Scientist: How does a binder hold a surface where greasy tryptophans and leucines lie among positively charged lysines and arginines? It has to cover the former without leaving the latter stranded from water or a partner. That is the problem posed by this NodB homology domain-containing protein from Crocinitomicaceae.

The target sequence, possibly one domain of the protein, is: MRLYTFPKWLQKLYPGAIWEFSHHKKKTIYLTFDDGPNPEITHYILGLLEQFNAKGTFFCLGEQVEKHPDIYQEIQDRGHTIGNHSMTHPNGWFTSKKKYLSDIEEASKLIKSKLFRPPYGKISHPQFRALKKQGYHIIFWSVVSYDFDPALRKKDLIRKMKKLTHKGAVFVFHDNPKAVPVLKNELPKLMQFWKDEGYIFEAIPPK

The starting design, a 70-residue minibinder, is: MYRNLTPEEREELIEDLEGEMARTAEDIGFLRRYILDPDIDGESLRKAKEAYREAREELRYLYREYEAVR

This is the structural model for those sequences.
């Protein structure tokens, strides 16, 4: 089950980053979607969220916003939160500080948000400190779905996501073409389960 | 603690352990390179060394679990 959570030993490198939220009075979870917008799947997710009276958080790629500015606007018009997921999806562990920050700055010309999620969850400590100094809030996750991985067994995914559900959890999904089978076939079932368990779906507050 | 697993439950657990071991080994490799960076500051070095020790302990635990379940 640890494969589906953010590694505890890496969390020590990122004091003040966010893996989950606390809510004192309500069962709340946060659905987040990385790598969009994509016409293949983002429209479907928006419709699904509306069906469940849910708000989500979308960590968009600058490249995808350039290609699909209308979908990017629709996410915002429907009241979801936008975050920055860089311009080109660089791996911070293998990218110089200068190139990494420049990529994020290019994305920020299109994506007006101080919420940032590192691609792959991989960011060096100097990169992290620099982004915090620029006013970014670094958002990781409690649970990653691996919705993009075709090797994962369908019913094992649902069982694992259910087991890892807790108040204030941040779930990662990907509104990219690789995740389409999971998002269309499994996410509706998970959302019904969460609703039946008394969870509400809130967006991460914008920054 | 693994003696009553179905063949399917056993295979799932083996796959999960193999995935966790591979990710943990990758993280250890990164942390080791990071610790050896001549430009690392003292606070970052302390945190990285602590994380490195914890990741290595986790990998040893995962190996023991893997040997017990296969």
């Amino acid at each position: 089950m640890r494969l589906y959570t953010f590694p505890k030993w890496l969390q020590k490198l990122y004091p003040g980053a966010i893996w989950e939220f606390s809510h004192h009075k309500k069962k709340t979870i946060y659905l987040t979607f990385d790598d969009g917008p994509n016409p293949e799947i983002t429209h479907y997710i928006l419709g699904l969220l509306e069906q469940f009276n849910a708000k989500g958080t979308f960590f968009c790629l600058g490249e995808q916003v350039e290609k699909h500015p209308d979908i990017y606007q629709e996410i915002q018009d429907r009241g979801h939160t936008i975050g920055n997921h860089s311009m080109t999806h660089p791996n911070g562990w293998f990218t110089s500080k200068k190139k990494y920050l420049s990529d994020i700055e290019e994305a920020s010309k299109l994506i007006k948000s101080k919420l940032f999620r590192p691609p792959y969850g991989k960011i060096s400590h100097p990169q992290f400190r620099a982004l915090k100094k620029q006013g970014y809030h670094i958002i990781f996750w409690s649970v990653v779905s691996y919705d993009f991985d075709p090797a994962l067994r369908k019913k094992d995914l649902i069982r694992k996501m259910k087991k890892l559900t807790h108040k204030g959890a941040v779930f990662v999904f990907h509104d990219n073409p690789k995740a389409v089978p999971v998002l269309k076939n499994e996410l509706p079932k998970l959302m019904q389960f969460w609703k039946d368990e008394g969870y509400i779906f809130e967006a991460i507050p914008p920054k | 603690m693994y003696r009553n697993l179905t063949p399917e439950e056993r295979e799932e657990l083996i796959e999960d352990l193999e995935g966790e071991m591979a990710r943990t080994a990758e993280d250890i490799g990164f942390l080791r390179r990071y610790i050896l960076d001549p430009d690392i500051d003292g606070e970052s070095l302390r945190k990285a060394k602590e994380a490195y020790r914890e990741a290595r302990e986790e990998l040893r635990y995962l190996y023991r679990e893997y040997e017990a379940v296969r």

Colleague: The binder lays two helices against that surface. Every structure and every effect on binding here is computed by a predictive model, not measured.

Scientist: The first trial pairs R23N with Y34Q in the binder's first helix. Arg23 hydrogen-bonds to the target backbone at Arg2, Leu3 and Thr5 and rests on Leu3 and Pro7. Tyr34 lies against target His125 and Pro126, bonding to the His125 backbone. Is this version a better binder than the start?

Colleague: Yes, it is predicted to be better, and it becomes the current lead. Asn23 only grazes target Leu3 and Tyr146, and Gln34 only grazes Ser124 and Pro126. Binder Asp16 gains a hydrogen bond to the target's Met1 backbone but loses its salt bridge to Lys160. These contacts don't readily explain the gain, and neither mutation can take the credit alone.

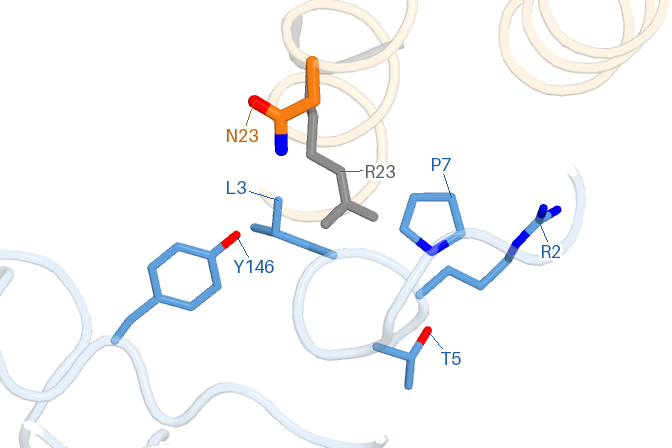
R23N, with the old side chain gray, the new one orange, and target Arg2, Leu3, Thr5, Pro7 and Tyr146 blue. These views use one predicted model apiece and draw its polar contacts as dashes; the description keeps to bonds found in a majority of the models.

Scientist: Lys47, in the binder's second helix, leans on target His125. In what direction, if any, would K47Y move binding?

Colleague: Upward, in the prediction, so Tyr47 is kept. It retains His125 and also reaches target Leu13 and Pro15. A broad ring probably covers this largely nonpolar patch better than a flexible, charged chain.

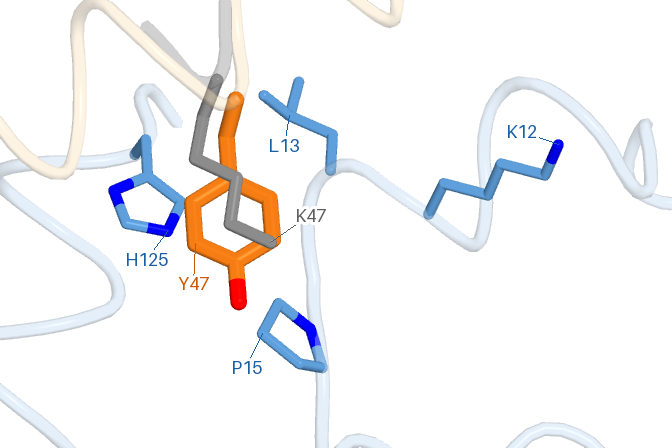
K47Y beside target Lys12, Leu13, Pro15 and His125.

Scientist: Take E12W with R33V, both in the first helix. Glu12 forms salt bridges with target Arg159 and Lys160, though it sits near the like-charged Asp156. Arg33 just brushes target Trp93 and Phe94. Would this variant lose grip?

Colleague: Yes, its predicted grip loosens greatly, and the current lead stands. The binder can no longer be placed with confidence, so there are no new contacts to interpret. Losing the salt bridges is a plausible cause, but the two mutations aren't separated.

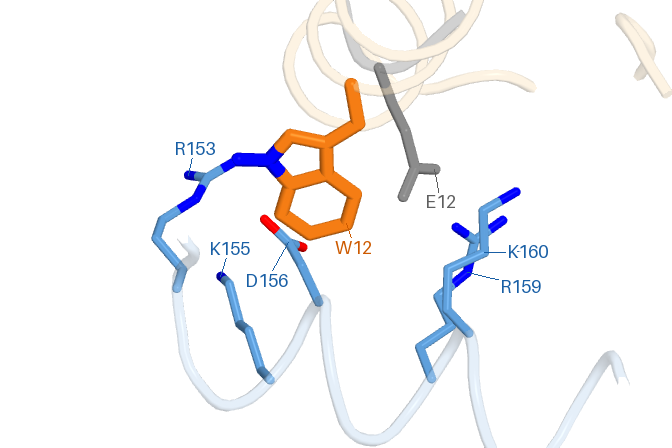
E12W near target Asp156, Arg159 and Lys160.

Scientist: Glu20, in the first helix, rests against target Arg2. Is the E20Q version a better binder than the current lead?

Colleague: No, it is predicted to be far poorer. Gln20 makes only glancing contact with target Leu3, and binder Asp16 lets go of target Met1. Glutamine is about the size of glutamate, which suggests that the negative charge matters near Arg2.

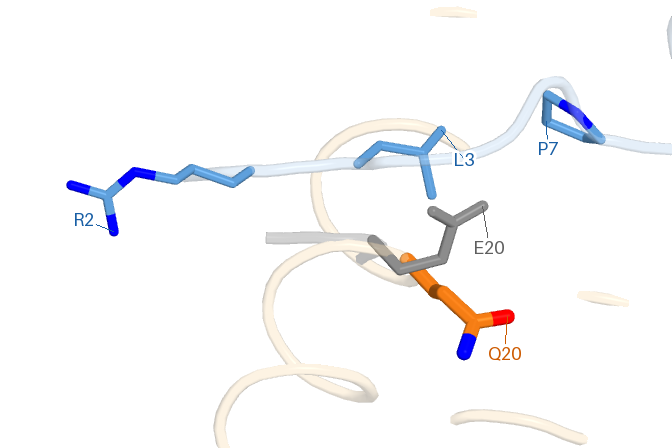
E20Q with target Arg2, Leu3 and Pro7.

Scientist: E20R replaces that same neighbour of Arg2, this time together with E43N. Glu43, in the second helix, touches target His125 and forms a salt bridge with Arg129. Which way, if any, would the pair move binding?

Colleague: Steeply downward, as modelled, so neither is kept. Arg20 hardly reaches target Leu3, Asn43 only skims His125 and Arg129, and binder Glu12 loses its bridge to target Lys160. Each mutation removes an acid beside a target arginine, so either could be responsible.

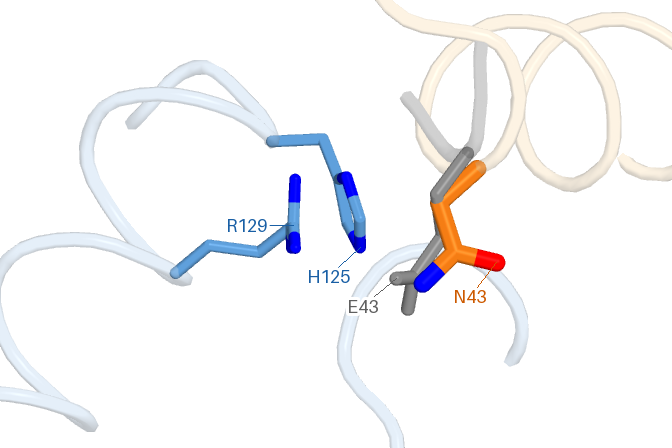
E43N with target His125 and Arg129.

Scientist: Glu58, in the second helix, pairs with the charge of target Arg2 and lies against Trp9. Would E58D lose grip?

Colleague: Yes, its computed grip is much looser, so Glu58 stays. Asp58 still touches Trp9 and even hydrogen-bonds to it, but the Arg2 salt bridge is gone, as are binder Asp16's contacts with target Met1. The charge is unchanged, so shorter reach is the likely trouble.

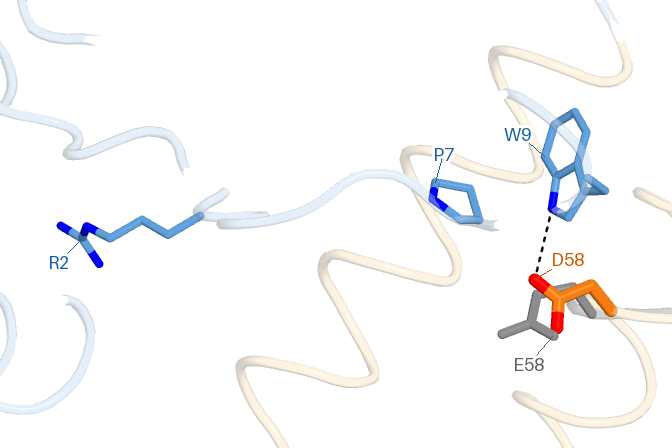
E58D beside target Arg2, Pro7 and Trp9.

Scientist: Asp27, in the first helix, sits against target Trp9 and Trp93. Does D27F make a better binder?

Colleague: No, the prediction is a far poorer one, and it is dropped. Phe27 adds target Leu10 and Leu13 to the tryptophans, while binder Glu12 and Asp16 rearrange their contacts farther along the helix. The bulky ring may shift how the helix sits. Touching more nonpolar surface does not guarantee a better fit.

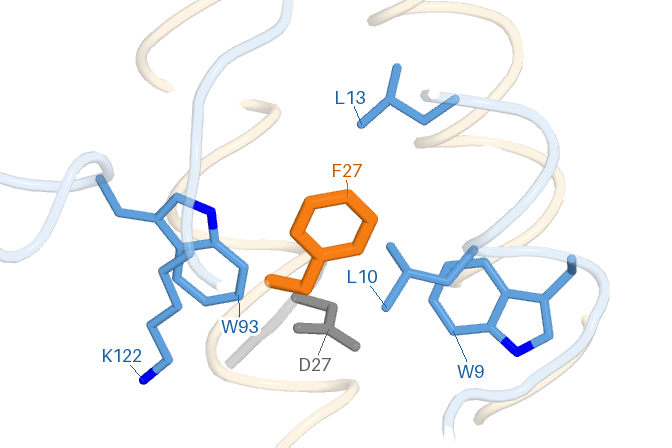
D27F among target Trp9, Leu10, Leu13 and Trp93.

Scientist: D27H replaces the same aspartate against those tryptophans. In what direction, if any, would it move binding?

Colleague: Upward, by the prediction, and His27 joins the current lead. It touches target Trp9, Leu10 and Trp93, while binder Asp16 trades target Met1 for a salt bridge with Lys160. Histidine probably spares this greasy patch a negative charge while staying smaller than phenylalanine.

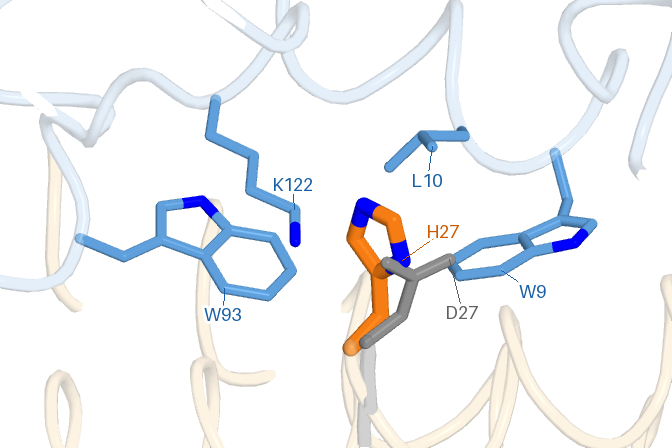
D27H among target Trp9, Leu10, Trp93 and Lys122.

Scientist: Gly19, in the first helix, has only faint contact with target Met1 and Arg2. If the G19V variant were made, would it lose grip?

Colleague: Yes, its grip is expected to loosen, so glycine stays. Val19 presses against target Met1, Arg2 and Leu3. Added contact doesn't itself explain a loss, though a branched side chain may crowd the start of the target chain.

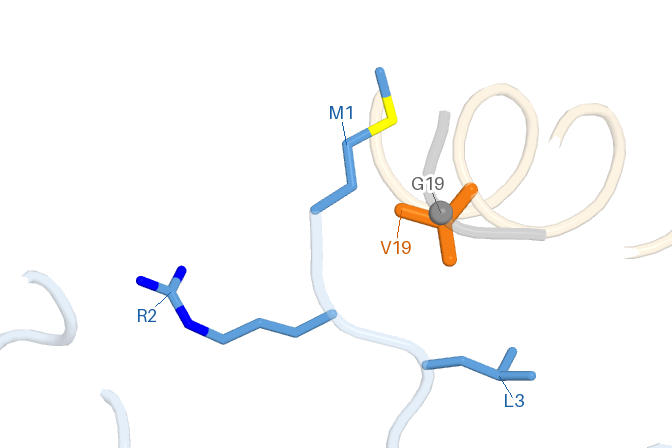
G19V beside target Met1, Arg2 and Leu3.

Scientist: Binder His27 now nestles against target Trp9, Leu10 and Trp93. Is the H27Y version a better binder?

Colleague: No, it is modelled as much poorer and is set aside. Tyr27 touches the same residues, but binder Ser44 loses its hydrogen bond and packing with target His125. As with phenylalanine, a larger ring here seems to disturb distant parts of the interface.

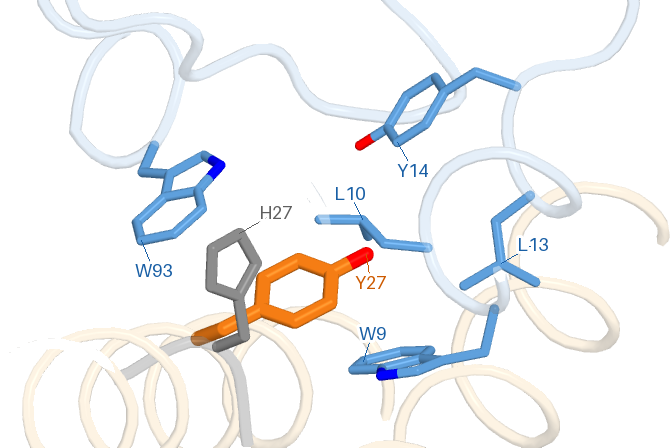
H27Y among target Trp9, Leu10, Leu13, Tyr14 and Trp93.

Scientist: Binder Arg33 sits at the fringe of target Trp93 and Phe94. Which way, if any, would R33W move binding?

Colleague: In no clear direction; predicted binding stays about level, and Arg33 is retained. Trp33 finds no stable contact with the target, which probably explains why its large surface adds nothing.

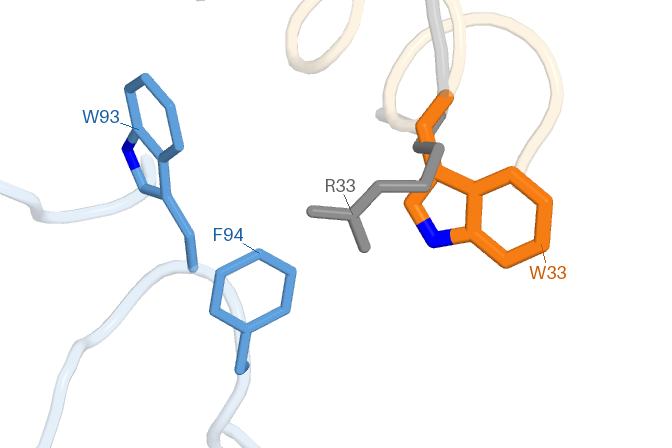
R33W near target Trp93 and Phe94.

Scientist: Phe30, in the first helix, lies against target Trp93 and Ser124. Would F30G lose grip?

Colleague: Yes, the modelled grip loosens sharply, so Phe30 stays. Gly30 scarcely reaches Trp93, and new contacts from binder Gln34 to target Ser124 and His125 don't compensate. Removing the ring likely leaves a gap, and glycine may also destabilize the helix.

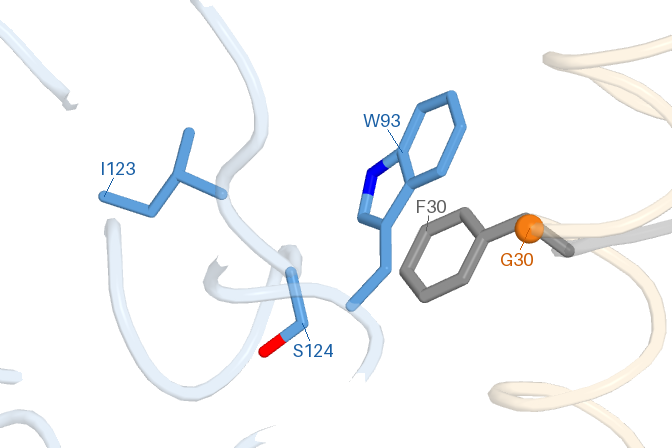
F30G with target Trp93, Ile123 and Ser124.

Scientist: Glu26, a helical turn earlier, touches target Trp93 and forms a salt bridge with Lys122. Is the E26L version a better binder than the current lead?

Colleague: No, it is predicted to be far poorer. Leu26 keeps the contact with Trp93 but cannot pair with Lys122, which points to the salt bridge as the valuable part.

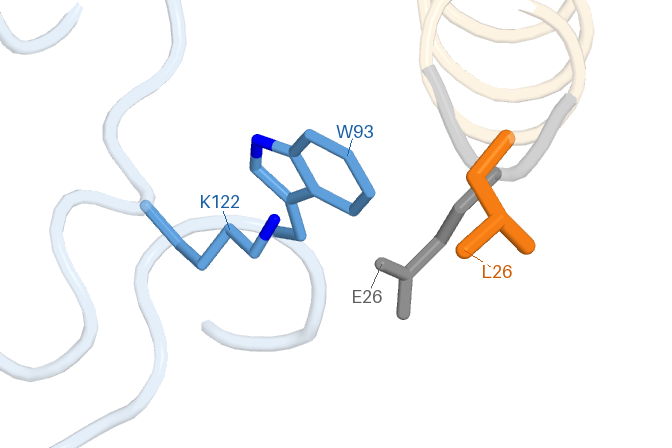
E26L beside target Trp93 and Lys122.

Scientist: Return to binder His27, against target Trp9, Leu10 and Trp93. In what direction, if any, would H27V move binding?

Colleague: Computed binding stays roughly put, and the current lead keeps histidine. Val27 touches the same residues, so a ring appears unnecessary. Modest size without a negative charge would account for everything tried here.

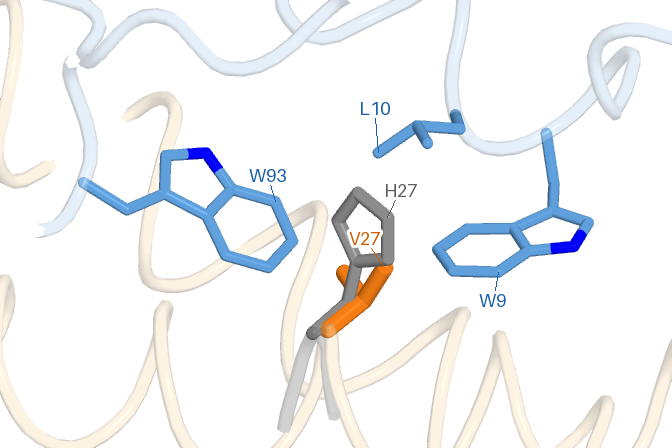
H27V among target Trp9, Leu10 and Trp93.

Scientist: Ala48, in the second helix, just grazes target Leu13. Would the A48S variant lose grip?

Colleague: No, its predicted grip tightens, and Ser48 is carried forward. It has only light contact with target Leu13 and His125. A small polar group may suit this edge of the interface, but the contacts don't explain the gain.

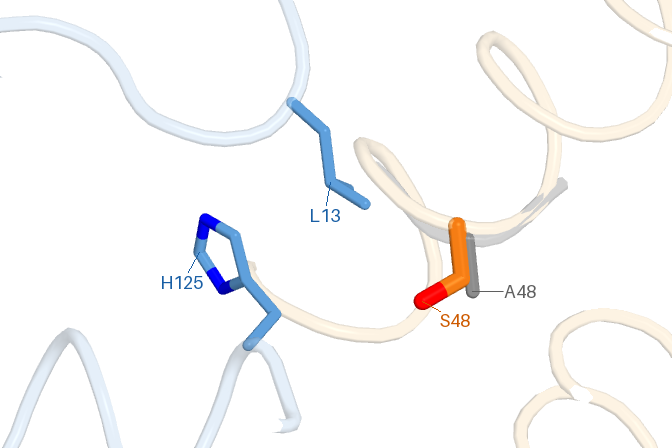
A48S near target Leu13 and His125.

Scientist: E26K reverses the charge of binder Glu26, which rests on target Trp93 and pairs with Lys122. Is that version a better binder?

Colleague: No, it is expected to be much poorer, so Glu26 stays. Lys26 loses the salt bridge, only brushes Trp93, and may repel Lys122. Together with the leucine result, this suggests the position needs an acid.

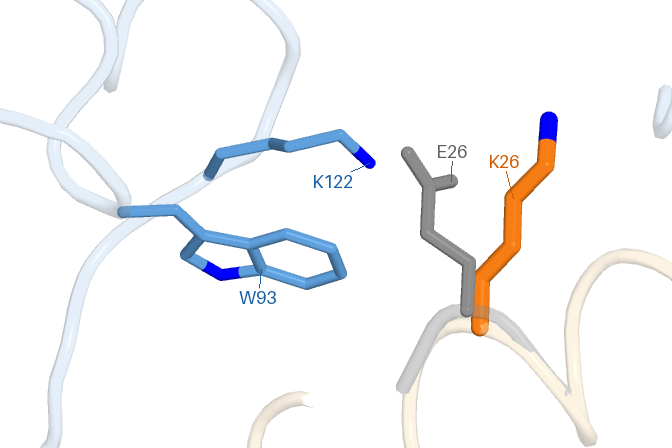
E26K beside target Trp93 and Lys122.

Scientist: Which design comes out best overall?

Colleague: The one carrying R23N, Y34Q, K47Y, D27H and A48S. It is predicted to bind far better than the start, and its interface is modelled with confidence.

Its sequence is: MYRNLTPEEREELIEDLEGEMANTAEHIGFLRRQILDPDIDGESLRYSKEAYREAREELRYLYREYEAVR

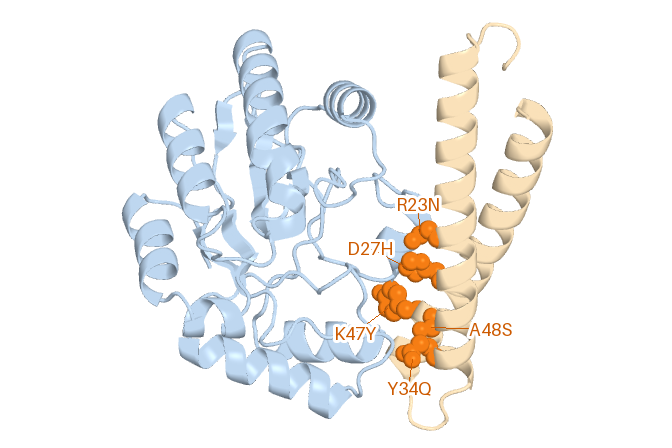
The whole final complex, with the target pale blue, the binder pale orange, and side chains that differ from the start as orange spheres.

Scientist: What does this target want from a binder?

Colleague: The predictions favor well-fitted packing flanked by acids. On the binder, that means an aromatic ring at position 30 against target Trp93, and another at 47 over target Leu13, Pro15 and His125. Position 27 does best with a modest side chain, histidine or valine, against target Trp9, Leu10 and Trp93. Glycine at 19, serine at 48, and Asn23 with Gln34 as a pair are also favored, for less clear reasons.

Among the binder's acids, the clearest case is Glu26 facing target Lys122. Glutamate is also preferred at 20 and 58, although in the final model these rest on target Leu3 and Trp9, so an explanation through Arg2 remains tentative. Glu12 pairs with target Arg159, Lys160 and Lys163, and Glu43 with target Arg129, but neither is mutated on its own.

The predictions disfavor neutralizing or reversing those acids, shortening Glu58, stripping the ring from Phe30, and placing valine at 19 or phenylalanine or tyrosine at 27, even where the bigger side chain touches more of the target.